The target was the periplasmic component of an ABC-type dipeptide transport system from Celeribacter.

Target sequence: MLGKVQNGLKHCMKTFRRTEDGSMSVEAVMVMPLVLSGLMLSYGWFSAFEAKARANKAAYTISDYVTRQTEAITPEFIEGLGDIYRFLNHENNVSLRVSSVRWSTADNDNGEYKLVWSSATGNYAALESADVLDIQHRLPILTDGGEVVVVETERPWAAPFNVGLGEIAFTDFVTTTPRFASQVTYDDGTGGAQQTDTEDQEVEEEWDGSYSSGGSRRGSHNR

Starting nanobody sequence (numbered sequentially, like the target): QLQLVETGGGLVKPGGSLRLSCVVSGFTISNHNMAWVRQAPGKELEWVSSIYSRSGDTYYEDSVKGRFTISTDNAKNTLYLQMSSLKPEDTAVYYCARLRTLLGDYILDHWGQGTQVTVSS

Structure prediction before any mutation:
């Protein structure tokens, strides 16, 4: 009696183990989507970080290149910087703006930042003199007559699949002092409109367009 | 002296169409980005559409996508918003604005006075 029950139990255990072997196959099928999903999410987030780091490095590379210039910057040079930024990021739809800002006590004994020049490509427009008030908190402390080069970049990015990041734009704001000359100058080809008399007016307009909206395509990147 | 003047608003029945115009003076529209924003009664301002002059790219808020079309006429220095399949929810004052990016943020530095659009049976 007991031996037959024990043999029946062993047979049930063997049957159950074969079912568990099938369960192991079912468990593998259930685990594979989780593992693949985890790998895809990790790839998405790593890809975003890599794109952000690349955009940042590209912006500093451009800033360093601009600050080494001893001859006047031209609109063609700015378009060339846009091409370099596209190449470094592997992205065609980018925007770039280069501006020079001076600290001056000429009109205010307490000092103020003044826009010397600004030029842009892509969907950015050049800065106007009033814009300096909105960016001055990002500018370094300068001595009287000191100048800083401001490089602003935008690189749109979208995840290859849904990882919770959506569509974003990586932006950079880089300030660097001129390295070899006392200032980096700009020549728009109009005969020397690169000095103080343009600071109180609009920066010479590079009608290069302006920038992205906060619309459905770009709702997450810069608000 | 910058000036933006919106026209073309009015009363329209649901499902109707309307074309808003924004005549710009003081700057060249083809060299700047432009946007339409709206404010429904008792609500906050809402971005509707943008156009990027350099690339010609257009962007739309999800609720108006496929119904509204933004465009420019550079010869007339005029921005347009063609609205079709209008819904009562589209009732608002529509503003034309110049769109700029500053510190990674979108700003609207110059606005028109707005034009009223009312969609009502």
């Amino acid at each position: 009696m007991l031996g037959k029950v024990q043999n029946g139990l062993k047979h049930c255990m063997k049957t159950f183990r074969r079912t568990e072997d099938g369960s192991m196959s079912v468990e593998a099928v259930m685990v594979m989507p989780l593992v693949l999903s985890g790998l895809m999410l990790s790839y998405g987030w790593f890809s975003a970080f890599e794109a952000k780091a690349r955009a940042n490095k590209a912006a500093y590379t451009i800033s360093d290149y601009v600050t080494r210039q001893t001859e006047a910057i031209t609109p063609e040079f700015i378009e060339g910087l846009g091409d370099i930024y596209r190449f470094l990021n592997h992205e065609n739809n980018v925007s770039l703006r280069v501006s020079s800002v001076r600290w001056s006590t000429a009109d205010n004994d307490n000092g103020e930042y003044k826009l010397v020049w600004s030029s842009a490509t892509g969907n950015y427009a050049a800065l106007e003199s009033a814009d300096v008030l909105d960016i001055q908190h990002r500018l370094p402390i300068l001595t009287d007559g000191g100048e800083v080069v401001v490089v602003e970049t935008e690189r749109p990015w979208a995840a290859p699949f849904n990882v919770g990041l959506g569509e974003i734009a990586f932006t950079d704001f880089v300030t660097t002092t001129p390295r070899f000359a006392s200032q980096v100058t700009y020549d728009d080809g109009t005969g020397g409109a690169q000095q103080t008399d343009t600071e109180d007016q609009e920066v010479e307009e590079e009608w290069d367009g302006s920038y992205s909206s906060g619309g459905s395509r770009r709702g997450s990147h810069n608000r | 002296q910058l000036q933006l003047v919106e026209t073309g608003g009015g009363l329209v029945k649901p499902g109707g169409s309307l074309r808003l115009s924004c005549v710009v003076s003081g700057f060249t529209i083809s060299n700047h980005n432009m946007a339409w924003v709206r404010q429904a009664p008792g609500k906050e301002l809402e971005w509707v559409s943008s156009i990027y002059s350099r690339s010609g790219d257009t962007y739309y808020e999800d609720s108006v996508k496929g119904r509204f079309t933004i465009s420019t006429d550079n010869a007339k220095n005029t921005l347009y918003l063609q609205m079709s399949s209008l819904k009562p929810e589209d009732t608002a004052v529509y503003y034309c604005a110049r769109l700029r990016t500053l510190l990674g943020d979108y700003i609207l530095d110059h606005w028109g006075q707005g034009t009223q659009v009312t969609v009502s049976s």

Nothing was measured in the laboratory; all structures and effects on binding are computational predictions.

The first variant carried T101F in the binder's CDR3, where Thr101 hydrogen-bonded through its backbone to target Arg97 and rested against target Tyr124. It ranked lower than the starting design. The mutant could not be placed reliably on the target, possibly because a phenyl ring was too bulky for this site.

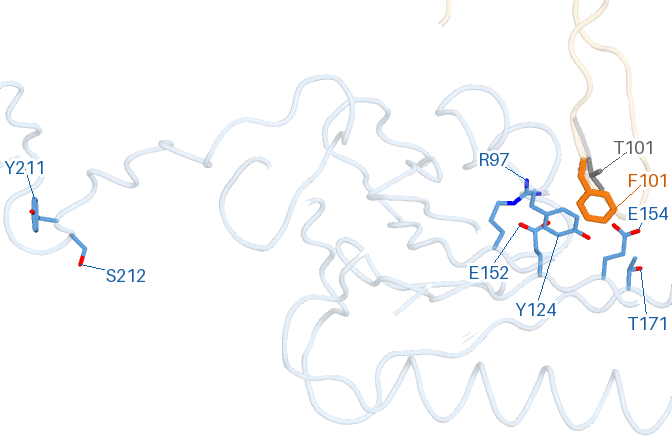
T101F near target Arg97, Tyr124 and Glu154, with the old side chain in gray, the new one in orange and target residues in blue. Dashes in these pictures mark polar contacts in a single prediction; only those that persist from model to model count as bonds in the text.

R98G removed the CDR3 side chain that formed a salt bridge with target Glu128. Predicted binding was greatly reduced, and no dependable binding geometry emerged. Loss of the charge pair was a likely cause, although glycine may also have loosened the base of the loop.

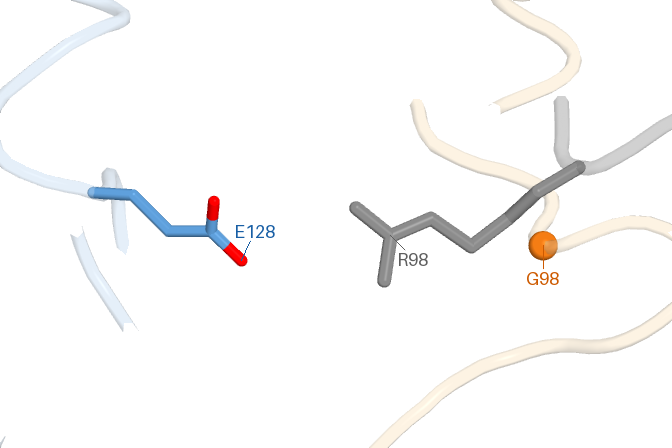
R98G shown with target Glu128.

Y52L+G104E changed Tyr52 in CDR2, which lay against target Asn123, and Gly104 in CDR3, which only grazed target Thr171. This variant ranked far lower than the starting design, and its placement was uncertain. Leucine may have been a poor substitute for the flat ring, or glutamate may have strained a turn suited to glycine; the two effects could not be separated.

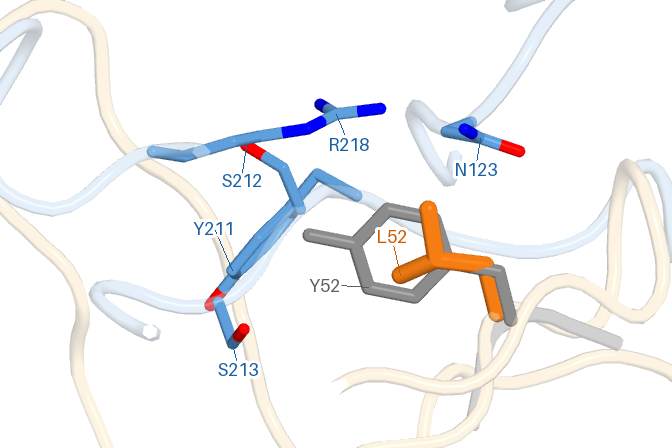
Y52L laid onto the earlier design's pose, near target Asn123, Tyr211 and Arg218.

In N33Q+Y52R, the residues replaced were Asn33 of CDR1, hydrogen-bonded to the backbone of target Asn123, and Tyr52 of CDR2, packed against the same residue. The pair was expected to hurt binding. No trustworthy complex was obtained, but either long, flexible side chain could have disturbed the fit around target Asn123.

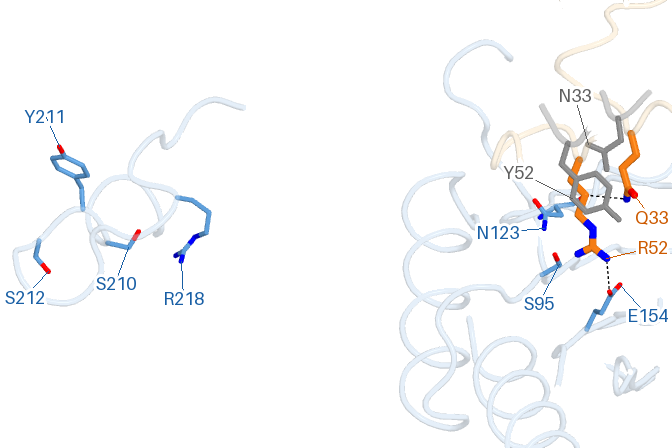
N33Q+Y52R with target Ser95, Asn123 and Glu154 among the surrounding residues.

D57E lengthened an acidic CDR2 residue that made only glancing contact with target Asn93. Predicted binding was essentially unchanged, and the starting design remained the running best. The binder shifted, with Glu57 brushing target Asn93 and Asn123, so the extra reach apparently supplied no useful interaction.

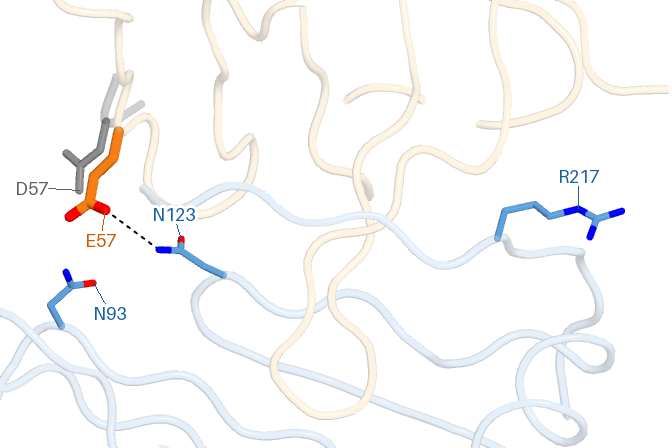
D57E beside target Asn93, Asn123 and Arg217.

H32N+T101N combined a mutation at CDR1 His32, which scarcely reached target Glu128, with one at CDR3 Thr101, which contacted target Arg97 and Tyr124. The variant ranked higher and became the running best. In a shifted pose, binder Asn101 kept the threonine's contacts and added hydrogen bonds to target Tyr124 and Glu154, while binder Asn32 had no stable partner.

Elsewhere, binder Tyr59 gained a hydrogen bond to target Asn123, and binder Arg54 left target Gly122 to bond with the backbone of Ala120. Binder Arg100 also no longer lay close to the like-charged target Arg97. The new polar contacts and reduced repulsion plausibly contributed, but neither mutation was tested alone.

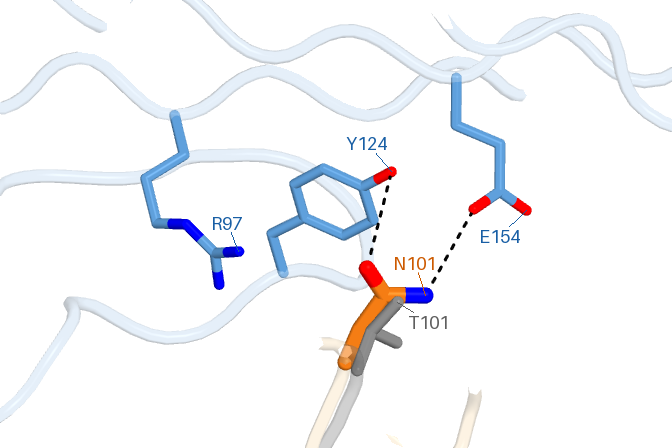
T101N with target Arg97, Tyr124 and Glu154, the old binder laid onto the new pose.

On this background, Y59W+N101F replaced CDR2 Tyr59, hydrogen-bonded to target Asn123, and CDR3 Asn101, bonded to target Arg97, Tyr124 and Glu154. The variant was predicted to bind much more weakly, and its contacts could not be assigned reliably. Phenylalanine lacks a polar side-chain group and had already been unfavorable at this position, though the larger tryptophan may have added to the penalty.

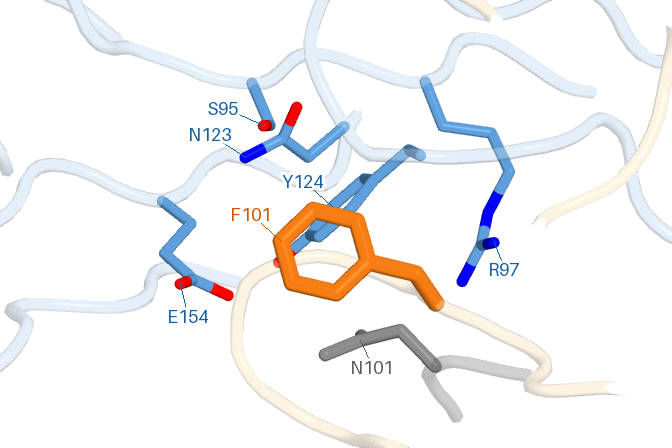
N101F laid onto the earlier design's pose, near target Arg97, Tyr124 and Glu154.

Y52S+Y59L exchanged two CDR2 tyrosines that met target Asn123, Tyr52 by packing and Tyr59 by hydrogen bonding. It ranked far below the running best. No convincing pose was found, perhaps because serine offered little packing surface and leucine no hydrogen-bonding group. The share due to each mutation was unknown.

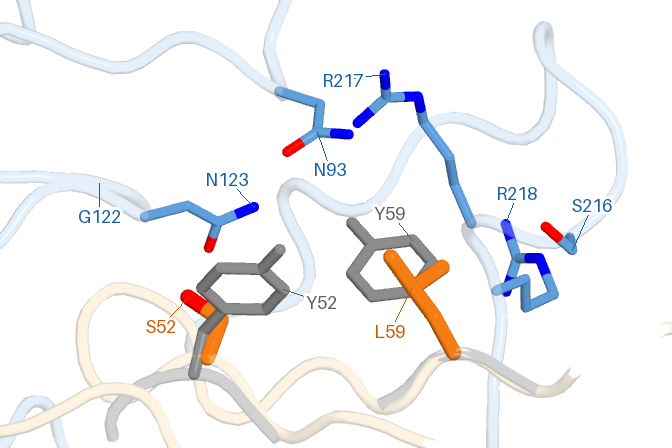
Y52S+Y59L laid onto the earlier design's pose, near target Asn93, Gly122 and Asn123.

D57Y put an aromatic ring in place of the CDR2 aspartate that lightly touched target Asn93 and Asn123. The variant ranked about level with the running best and was not carried forward. Binder Tyr57 leaned against target Asn93 in a shifted pose, but this packing seemed to bring no net benefit on so polar a patch.

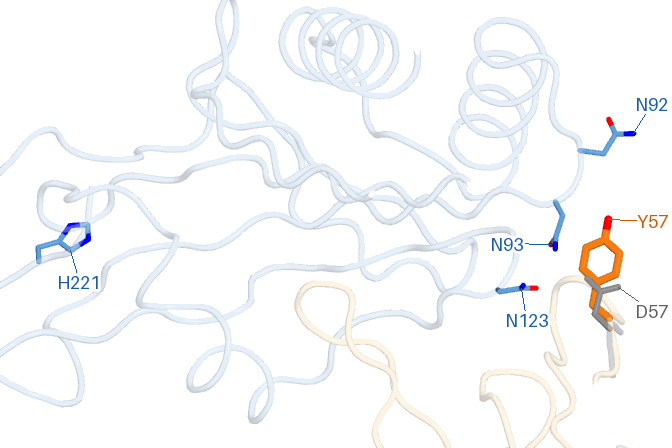
D57Y alongside target Asn92, Asn93, Asn123 and His221.

R100H altered CDR3 Arg100, which hydrogen-bonded to the backbone of target Ala126, lay along Glu128 and formed salt bridges with Glu128 and Asp131. The mutation was expected to hurt binding severely. The complex was poorly defined, probably because histidine, being shorter and mostly uncharged, could not engage this acidic patch as arginine had.

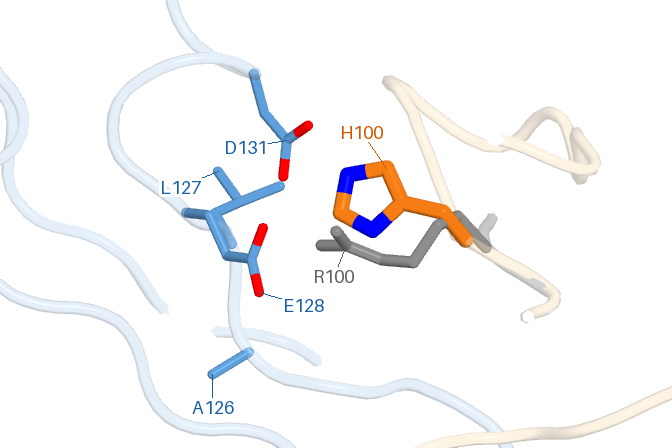
R100H laid onto the earlier design's pose, with target Ala126, Leu127, Glu128 and Asp131.

R54N shortened CDR2 Arg54, which formed a salt bridge with target Glu79, bonded to the backbone of target Ala120 and packed against Thr121. Predicted binding was improved, and the mutation joined the running best. Binder Asn54 gave up the salt bridge but retained the other contacts and added a hydrogen bond to the backbone of target Tyr124. As the pose shifted, binder Ser55 and target Gly122 became linked backbone to backbone. A compact amide may have let CDR2 settle closer to the target's main chain, outweighing the lost charge pair.

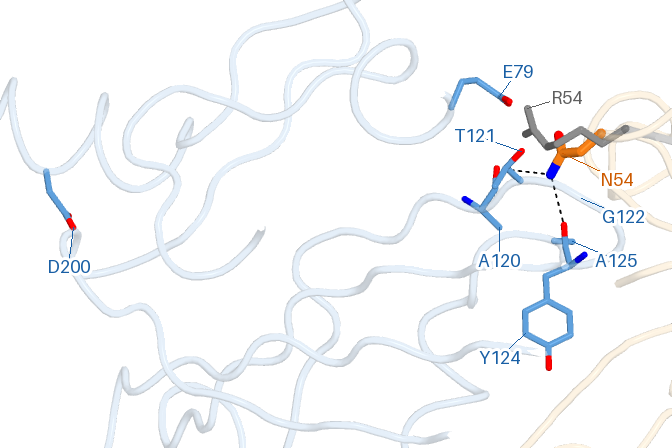
R54N among target Glu79, Ala120, Thr121, Gly122 and Tyr124.

N33F+N101Q enlarged two binder asparagines. Asn33 bonded to the backbone of target Asn123, while Asn101 at this stage showed only its backbone hydrogen bond to target Arg97 and its packing against Tyr124. The variant ranked far lower than the running best and had no well-defined position on the target. Crowding at either site, or loss of the amide at position 33, could have been responsible.

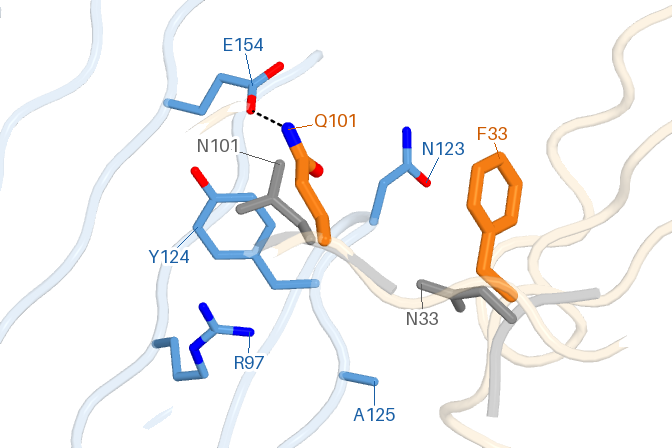
N33F+N101Q near target Arg97, Asn123, Tyr124 and Ala125.

D57N converted the carboxylate of CDR2 Asp57, still in marginal contact with target Asn93 and Asn123, into an amide. This variant was predicted to bind more tightly and became the running best. With a shift in pose, binder Asn57 hydrogen-bonded to both target asparagines. Since tyrosine had also removed the charge without benefit, albeit on an earlier background, the likely advantage was a short side chain able to both donate and accept hydrogen bonds.

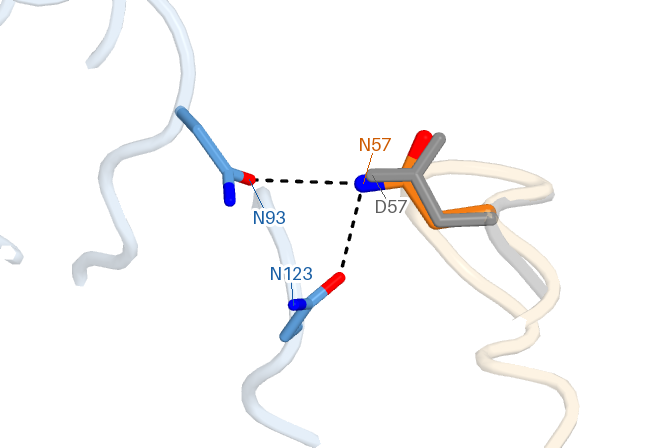
D57N with target Asn93 and Asn123.

R100Y replaced the CDR3 arginine that now formed a salt bridge with target Asp131, packed against target Glu128 and bonded to the backbone of Ala126. Predicted binding was sharply reduced. The binder adopted a different pose, in which Tyr100 made no persistent contact with the target. Together with the histidine result, this suggested that a polar ring could not replace arginine's reach and positive charge.

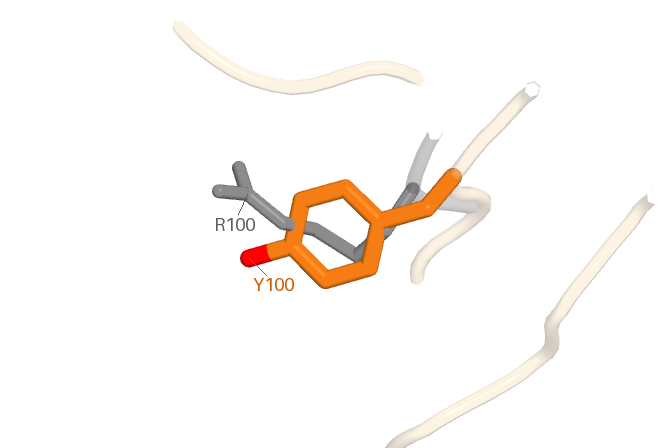
R100Y with the old binder laid onto the new pose and no target residue near enough to draw.

N33P introduced proline into CDR1, where Asn33 hydrogen-bonded to the backbone of target Asn123. The variant ranked lower than the running best. Binder Pro33 instead rested against target Ala125, and in the shifted pose binder Asn54 lost its contacts with target Ala120 and Thr121. The new packing apparently did not compensate for the missing hydrogen bond and the disturbance to CDR2.

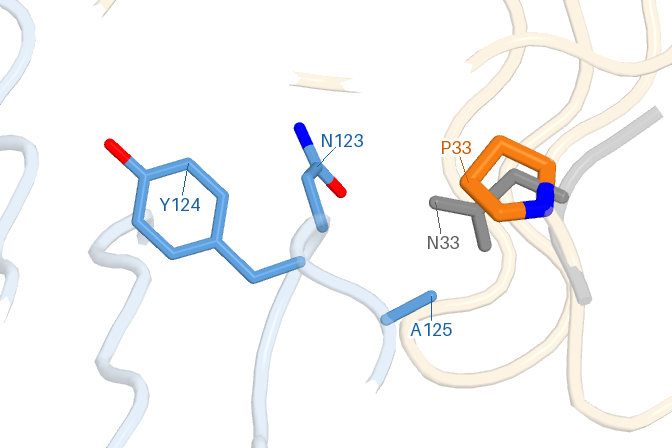
N33P next to target Asn123, Tyr124 and Ala125.

N101S trimmed the CDR3 residue that bonded through its backbone to target Arg97 and lay against target Tyr124. Predicted binding was about the same, so the running best kept asparagine. Binder Ser101 preserved both interactions, suggesting that a small polar residue sufficed here and that the amide was dispensable on this background.

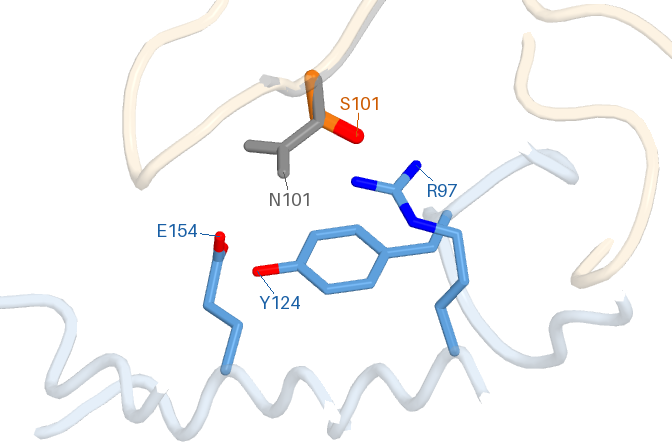
N101S shown with target Arg97, Tyr124 and Glu154.

The best design overall carried H32N+R54N+D57N+T101N and ranked far higher than the starting nanobody, with a confidently predicted interface.

Final sequence: QLQLVETGGGLVKPGGSLRLSCVVSGFTISNNNMAWVRQAPGKELEWVSSIYSNSGNTYYEDSVKGRFTISTDNAKNTLYLQMSSLKPEDTAVYYCARLRNLLGDYILDHWGQGTQVTVSS

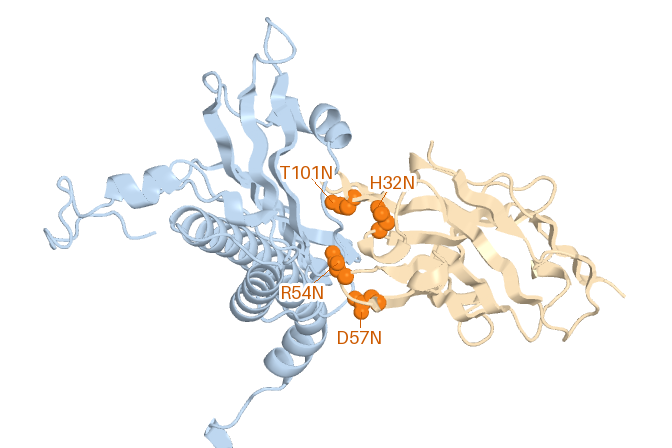
The whole final complex, with the target in pale blue, the binder in pale orange and side chains that differ from the start as orange spheres.

Taken together, the predictions favored a binder that met the target's Ala120–Tyr124 stretch and nearby Asn93 with neutral hydrogen-bonding groups. Binder Asn33, Asn54, Ser55, Asn57 and Tyr59 supplied these, with the ring of Tyr52 packed against target Asn123. At the target's acidic Glu128 and Asp131, the predictions favored arginine at binder positions 98 and 100. Position 101 suited a small polar residue, asparagine or serine, with its backbone bonded to target Arg97. Binder Leu102 lay against target Asp131 and Asp134, binder Leu103 covered target Ile135 and Phe173, and binder Tyr106 bonded to target Glu154, although these positions were never varied.

The changes to avoid, according to the predictions, were loss of either CDR3 arginine, phenylalanine at position 101 and proline at position 33. Replacing binder Tyr52, Tyr59 or Gly104, or enlarging Asn33, was also disfavored, though only on the evidence of paired mutations.